The target was a DUF4416 family protein from Aquificota: MKSLLLFALMWKDKENLEKVENHLKKFYGQFLIETAPFELPYSKYYFEEMGYPLFKKFVAVNYLTTHLNLANIKKHCMFIEDKYRNNRNRTVNIDPILVDEEKVLVATKKYRGNRIQIDKDIFVEIELWYHDKEFKSFLWTYLDYKENTEFFKKARKLLKKLKKEGKTS

The starting binder was a nanobody, numbered sequentially along its chain: EVQLVESGGGLVQPGGSLRLSCAASGRASSIFLVGWFRQAPGQEREFVALIVSFLGKTDYSDSAKGRFTISRDNAKNTVYLQMNSLKPEDTGVYFCAALLYRGEAGPYWGQGTQVTVSS

Co-folded model of the target and the binder:
């Protein structure tokens, strides 16, 4: 079962964002679509570490993978984050996302009761479910995912197109 | 669960070459990423090079690009850092770090090997 790789990128420092983007492109491929940047609402957890204001966007990458790789991609993202820490604090946050035909999954280090462990200290959360031609949210779905369901729908269409074009690779 | 042992450090004159090795034991076949870092006295540890095996790709710091080459010998579970055209500013303790399939979220670190570039 193939999924399209996306990233949620959150940053304070645009220069470090550009370095992270270049790294991700080198390893995973070109960004196919992305949202415009949006400002993150207040978050005690992130604002205490990274500062304020914080900006975020979603990007879809020209890379197909499976759910089995999500935890390892998350570990690679954490390794990239460590390159750009300032006084032990992240300056860019990178969350890998998988979109398949039925759902949107995000990897996280934080446990909550609706999250499934997929590796040591790494969990997956379903954010959106595809039903009746739309991505539907759950009670726990993050606000930025709820506000960008059209983007994830575009990502799902890209997945289907790439699966047809890349079937032999 | 994995142990990393760096070797190949030493004293070398400017312009010389060294080849560092990062030998892995234990769950070495589960390693998917190996990075090299270095630390000079009084400085923070800095990135040098990395290789990601399931992608078959490498990356280098600006200071390493064009002079250093990271490579992997799968049969020996060993990653090498070939360092050419060495400069005094390359002096420091060189560490390898590894990420494993199905294991710790953060990297496993070696103990380091000293590289000294001096005339």
């Amino acid at each position: 079962m193939k999924s399209l790789l996306l990233f949620a990128l959150m940053w304070k420092d645009k220069e470090n964002l550009e370095k992270v983007e270049n790294h991700l492109k080198k390893f995973y491929g070109q960004f196919l679509i992305e949202t415009a940047p949006f400002e993150l609402p207040y978050s005690k957890y992130y604002f205490e570490e990274m500062g304020y204001p914080l900006f975020k966007k979603f990007v879809a990458v020209n890379y197909l993978t499976t759910h089995l790789n999500l935890a390892n991609i998350k570990k690679h993202c954490m390794f990239i984050e460590d390159k750009y820490r300032n006084n032990r604090n992240r300056t860019v946050n990178i969350d890998p996302i998988l979109v398949d035909e039925e759902k949107v999954l995000v990897a996280t280090k934080k446990y909550r009761g609706n999250r499934i462990q997929i590796d040591k200290d790494i969990f997956v959360e379903i954010e959106l479910w595809y039903h009746d031609k739309e991505f539907k949210s759950f009670l726990w779905t993050y606000l930025d995912y709820k506000e960008n369901t059209e983007f994830f729908k575009k990502a799902r269409k890209l997945l289907k197109k790439l699966k047809k074009e890349g079937k032999t690779s | 669960e994995v142990q990393l042992v760096e070797s190949g450090g030493g004293l070398v004159q400017p312009g010389g070459s060294l080849r560092l090795s990062c030998a892995a034991s234990g769950r070495a076949s589960s390693i998917f990423l190996v990075g090299w870092f270095r630390q000079a006295p009084g400085q923070e540890r800095e990135f040098v090079a990395l290789i990601v095996s399931f992608l078959g790709k490498t990356d280098y710091s600006d200071s390493a690009k064009g002079r250093f080459t990271i490579s992997r010998d799968n049969a020996k579970n060993t990653v090498y850092l070939q360092m050419n055209s060495l400069k005094p500013e390359d002096t420091g303790v060189y560490f390898c770090a590894a990420l494993l399939y199905r294991g710790e979220a953060g990297p496993y670190w070696g103990q380091g090997t000293q590289v000294t570039v001096s005339s």

All structures and binding outcomes described here were computed rather than measured.

## Step 1: Phe54Leu and Leu100Met

The binder's Phe54, in CDR2, grazed target Tyr28, Tyr63 and Ile73, while the backbone of Leu100, in CDR3, hydrogen-bonded to target Lys75. The model indicated that Phe54Leu with Leu100Met greatly weakened the interface. No reliable pose emerged. Methionine can make the same backbone bond, so suspicion fell on the lost aromatic ring, although neither mutation was tested alone.

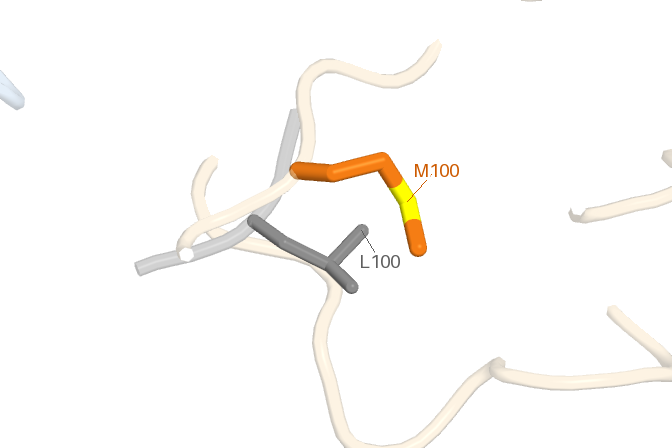
Leu100Met is shown with the old side chain gray and the new one orange; target residues, blue elsewhere, are too distant to appear. Only one of the repeated predictions is pictured each time, with dashes for its possible hydrogen bonds; the discussion ignores those that don't recur across predictions.

## Step 2: Lys57Tyr and Asp59Leu

Both CDR2 residues rested on target Phe27. Lys57 also hydrogen-bonded to the target's Lys26 backbone, while Asp59 hydrogen-bonded to its His23 and formed salt bridges with its Lys26 and Lys83. The predicted effect of Lys57Tyr with Asp59Leu on binding was strongly negative. The variant could not be placed confidently, plausibly because leucine offered the target's lysines no countercharge.

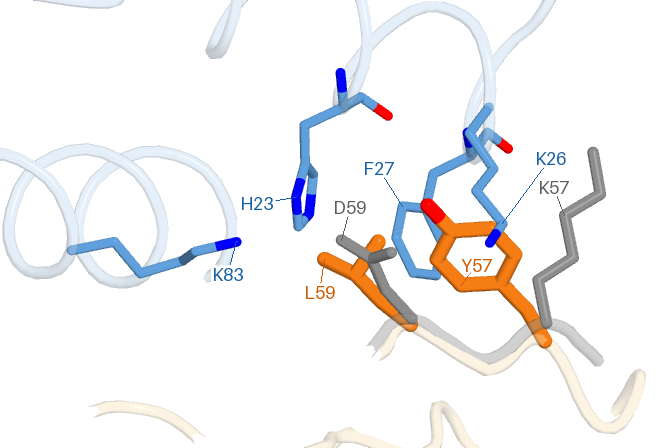
Lys57Tyr and Asp59Leu are overlaid on the earlier pose beside target His23, Lys26, Phe27 and Lys83.

## Step 3: Leu55Arg and Glu104Gln

Leu55 in CDR2 lay against target Phe27, Tyr28 and Tyr63, and Glu104 in CDR3 formed a salt bridge with target Lys120. When evaluated, Leu55Arg with Glu104Gln badly hurt predicted binding. No convincing complex resulted. A charge forced into the aromatic cluster was a likely cause, though its cost could not be separated from that of the lost salt bridge.

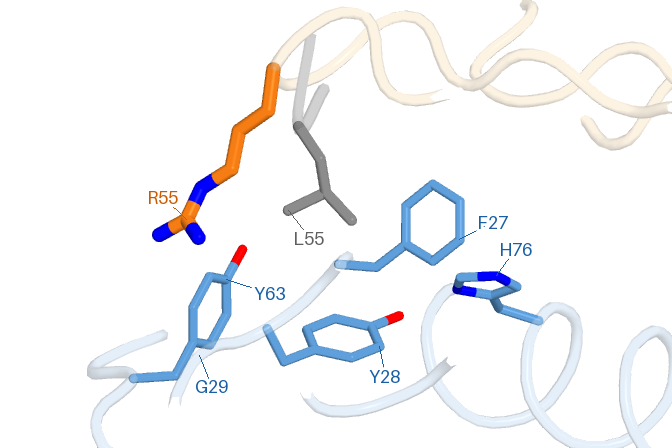
Leu55Arg is shown with target Phe27, Tyr28, Tyr63 and His76.

## Step 4: Leu99Ser

Leu99 in CDR3 packed against target Lys75 and Phe79. Between Leu99Ser and the starting nanobody, the predicted advantage went to the variant, which became the working design. Serine only brushed Lys75, but binder Val52 gained contact with target His76, and Ala105 a backbone hydrogen bond to target Asp121. Arg102 lost its backbone bond to target Asp119. The smaller side chain may have let the loops settle differently.

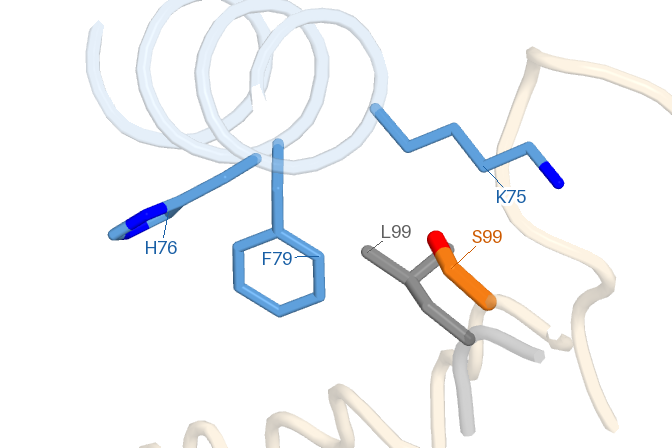
Leu99Ser is shown with target Lys75, His76 and Phe79.

## Step 5: Gly56Asn and Arg102Gly

Gly56 in CDR2 had no lasting target contact, and Arg102 in CDR3 now only skimmed target Lys75 and Asp119. With Gly56Asn and Arg102Gly, the nanobody was predicted to bind better, and both were kept. Neither new residue made firm contact, but binder Phe54 gained packing against target Asn69. Removing a positive charge near Lys75, or altering loop shape, might have contributed.

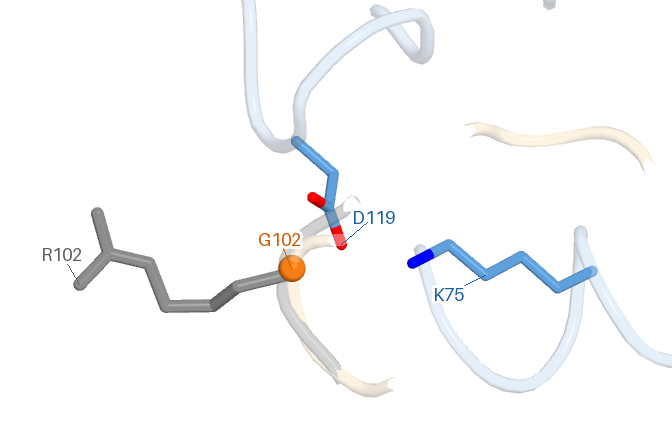
Arg102Gly is shown with target Lys75 and Asp119.

## Step 6: Leu33Arg and Thr58Pro

Leu33 in CDR1 sat on target His76 and Phe79, while Thr58 in CDR2 lightly touched target Lys26 and Phe27. With Leu33Arg and Thr58Pro, binding was expected to fall sharply relative to the working design. The pose became uncertain. Arginine probably suited the aromatic surface poorly, and proline may have distorted the backbone between binder Lys57 and Asp59.

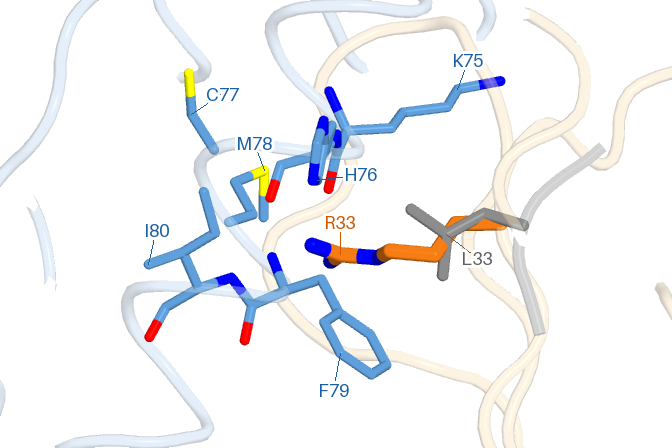
Leu33Arg is overlaid on the earlier pose near target Lys75, His76 and Phe79.

## Step 7: Leu33Tyr and Ser99Asp

Leu33 still lay on target His76 and Phe79, and Ser99 now rested against target Lys75. According to the model, Leu33Tyr with Ser99Asp severely weakened the interface. No dependable pose was found, despite the prospect of pairing aspartate with lysine. Tyrosine may have been too bulky, or the carboxylate too costly to bury.

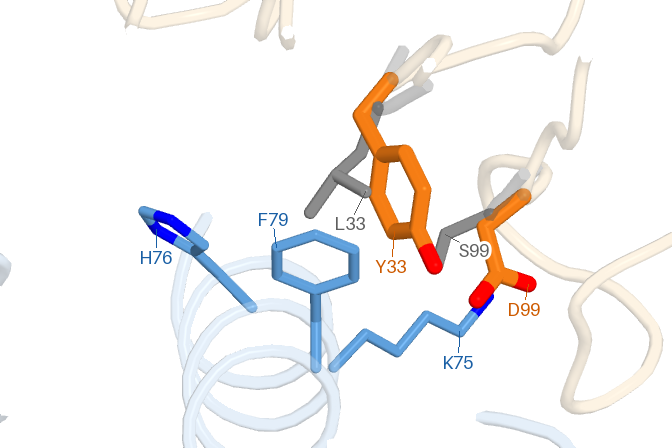
Leu33Tyr and Ser99Asp are shown with target Lys75, His76 and Phe79.

## Step 8: Leu55Val and Tyr101Phe

Leu55 contacted target Phe27, Tyr28 and Tyr63, and Tyr101 in CDR3 leaned on target Asn72. The computed effect of Leu55Val with Tyr101Phe on binding was strongly negative. Both replacements kept their partners, while binder Phe54 traded target Asn69 for Tyr28. These modest changes did not explain so large a loss.

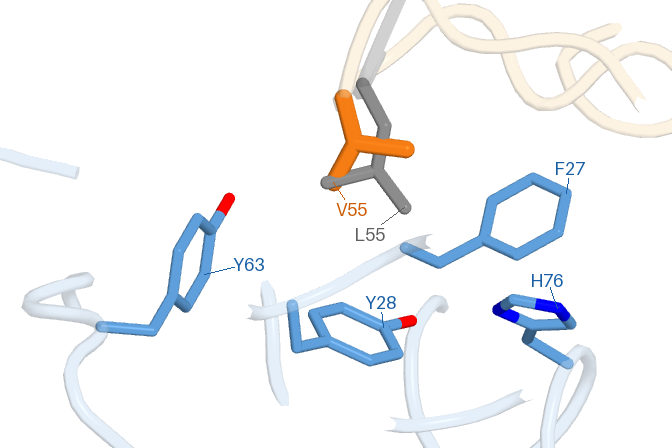
Leu55Val is shown with target Phe27, Tyr28, Tyr63 and His76.

## Step 9: Gly35Met and Gly103Tyr

Gly35 in CDR1 scarcely reached target Phe79, and the backbone of Gly103 in CDR3 hydrogen-bonded to target Lys75. On evaluation, Gly35Met with Gly103Tyr greatly hurt modelled binding. The nanobody had no well-defined placement, suggesting that at least one site lacked room for a large side chain or needed glycine's flexibility.

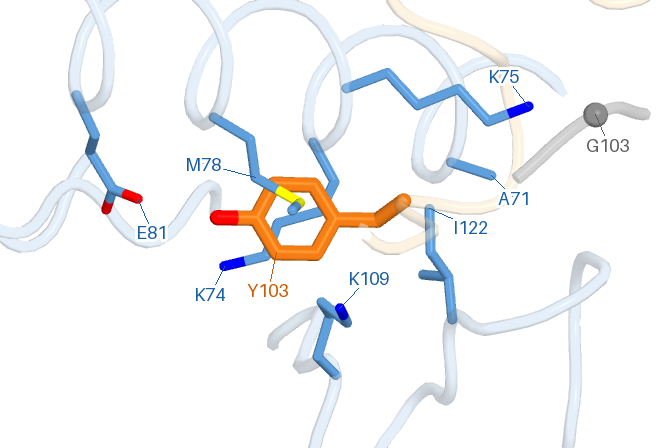
Gly103Tyr is overlaid on the earlier pose near target Lys74, Lys75, Met78 and Ile122.

## Step 10: Glu104Gln and Gly106Tyr

In CDR3, Glu104 held its salt bridge with target Lys120, and Gly106 grazed target Met78. Comparing Glu104Gln plus Gly106Tyr with the working design gave the predicted advantage to the variant, and both mutations were carried forward. Gln104 kept only glancing contacts, whereas Tyr106 packed against target Met78 and Lys109. The ring's contact with these long side chains plausibly outweighed the lost ion pair, though the mutations were not separated.

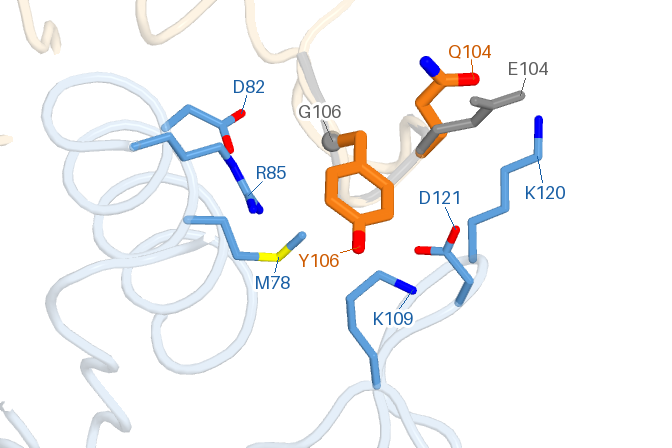
Glu104Gln and Gly106Tyr are shown with target Met78, Lys109, Lys120 and Asp121.

## Step 11: Tyr101Ser and Gly103Trp

Tyr101 rested on target Asn72, and Gly103 retained its backbone bond to target Lys75. With Tyr101Ser and Gly103Trp, the nanobody was predicted to bind far worse. Ser101 had no stable partner, while Trp103 reached target Gln117, Asp119 and Lys120. Although hydrogen bonds formed elsewhere, binder Phe54, Ser99 and Ala105 lost their packing against target Asn69, Lys75 and Met78, respectively. The new contacts apparently did not repay those surrendered.

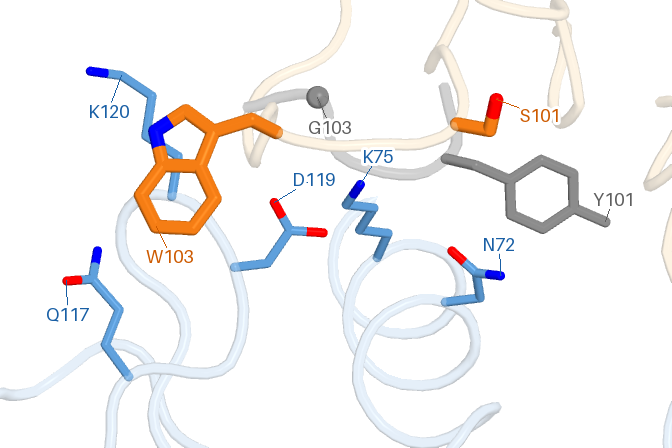
Tyr101Ser and Gly103Trp are shown with target Asn72, Lys75, Gln117, Asp119 and Lys120.

## Step 12: Leu50Asp and Leu55Val

Leu50 in CDR2 spanned target Phe27 and Phe79, while Leu55 met target Phe27, Tyr28 and Tyr63. The model indicated that Leu50Asp with Leu55Val greatly weakened the interface. No credible pose remained. A carboxylate between two phenyl rings was probably unfavorable, but Leu55Val, also present in step 8, may have shared the blame.

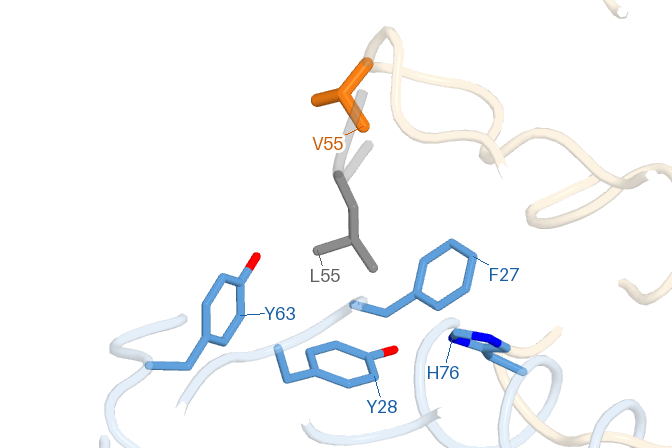
Leu55Val is overlaid on the earlier pose beside target Phe27, Tyr28, Tyr63 and His76.

## Step 13: Phe54Trp and Gln104Arg

Phe54 now packed against target Asn69, Asn72 and Ile73, and Gln104 brushed target Lys75, Lys120 and Asp121. The predicted effect of Phe54Trp with Gln104Arg on binding was negative. Trp54 exchanged target Asn72 for Tyr28, Arg104 stayed loosely engaged, and binder Ala97 and Pro107 gained contact with target Phe79. The larger ring may have fitted less well, or nearby target lysines may have repelled the arginine.

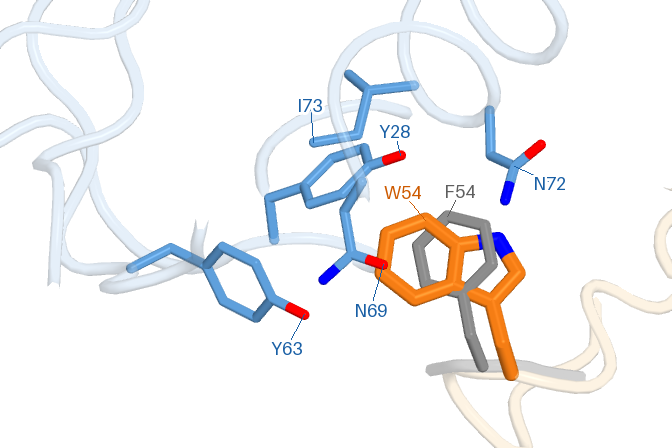
Phe54Trp is shown with target Tyr28, Tyr63, Asn69, Asn72 and Ile73.

## Step 14: Gln104Trp and Ala105Arg

Beside the loosely engaged Gln104, binder Ala105 nestled against target Met78, Lys109 and Ile122, its backbone bonded to target Asp121. With Gln104Trp and Ala105Arg, binding was expected to drop far below that of the working design. The complex could not be modelled with confidence. A niche suited to a methyl group probably could not hold arginine, especially beside a lysine.

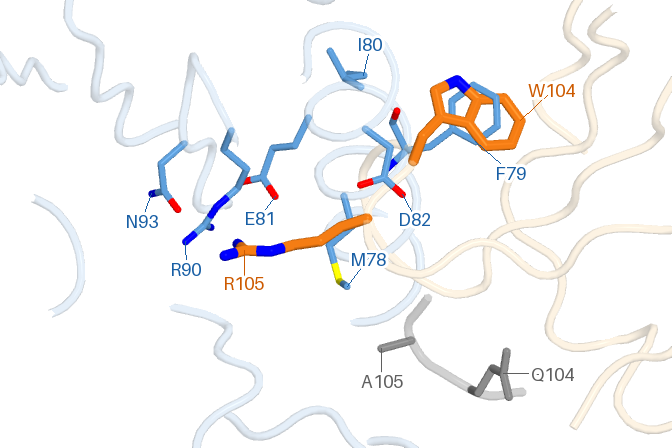
Gln104Trp and Ala105Arg are overlaid on the earlier pose near target Met78, Phe79, Glu81 and Asp82.

## Step 15: Gly102Ile

Gly102 in CDR3 lightly touched target Lys75, Asp119 and Lys120. Evaluated alone, Gly102Ile hurt predicted binding. Isoleucine gained no firm packing, and although hydrogen bonds appeared elsewhere, binder Phe54 lost target Asn69. Together with step 5, this suggested that glycine's backbone freedom suited the loop.

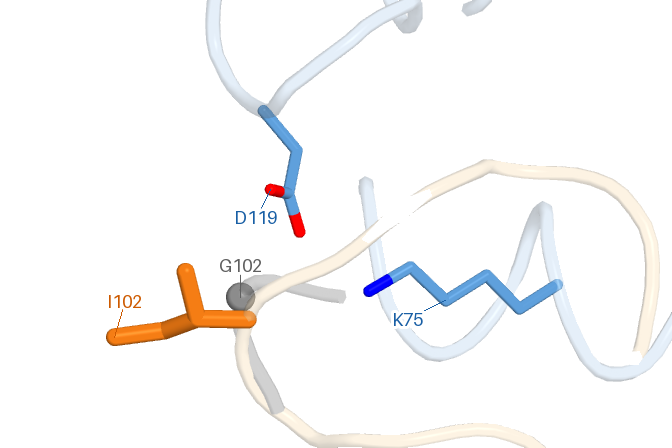
Gly102Ile is shown with target Lys75 and Asp119.

## The resulting design

The best design was that of step 10, predicted to bind far better than the start. It carried Gly56Asn, Leu99Ser, Arg102Gly, Glu104Gln and Gly106Tyr: EVQLVESGGGLVQPGGSLRLSCAASGRASSIFLVGWFRQAPGQEREFVALIVSFLNKTDYSDSAKGRFTISRDNAKNTVYLQMNSLKPEDTGVYFCAASLYGGQAYPYWGQGTQVTVSS

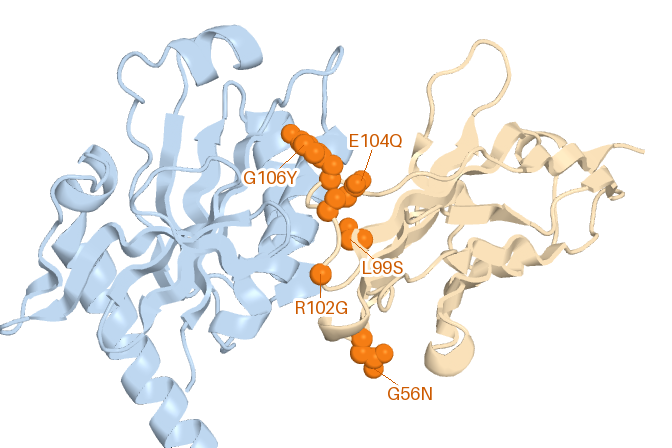
The final complex is shown with the target pale blue, the binder pale orange and the mutated side chains as orange spheres.

The predictions favored a binder that covered the target's aromatic residues, particularly Phe27 and Phe79, with hydrophobic side chains: Leu33, Phe37, Leu50, Val52 and Leu55. Around these, binder Phe32, Phe54 and Tyr101 laid rings against target Asn72, while Lys57 and Asp59 supplied polar partners for target Lys26.

In CDR3, the predictions favored small residues at positions 99, 102, 103 and 105, backbone hydrogen bonds to target Lys75 and Asp121, and a tyrosine at 106 against target Met78 and Lys109. They disfavored variants that put charge at binder positions 33, 50 or 55, removed the Lys57 and Asp59 pair, or added bulk at those small CDR3 positions. Only the preferences at 99 and 102 were isolated by single mutations; the rest were inferred from paired mutations and modelled contacts.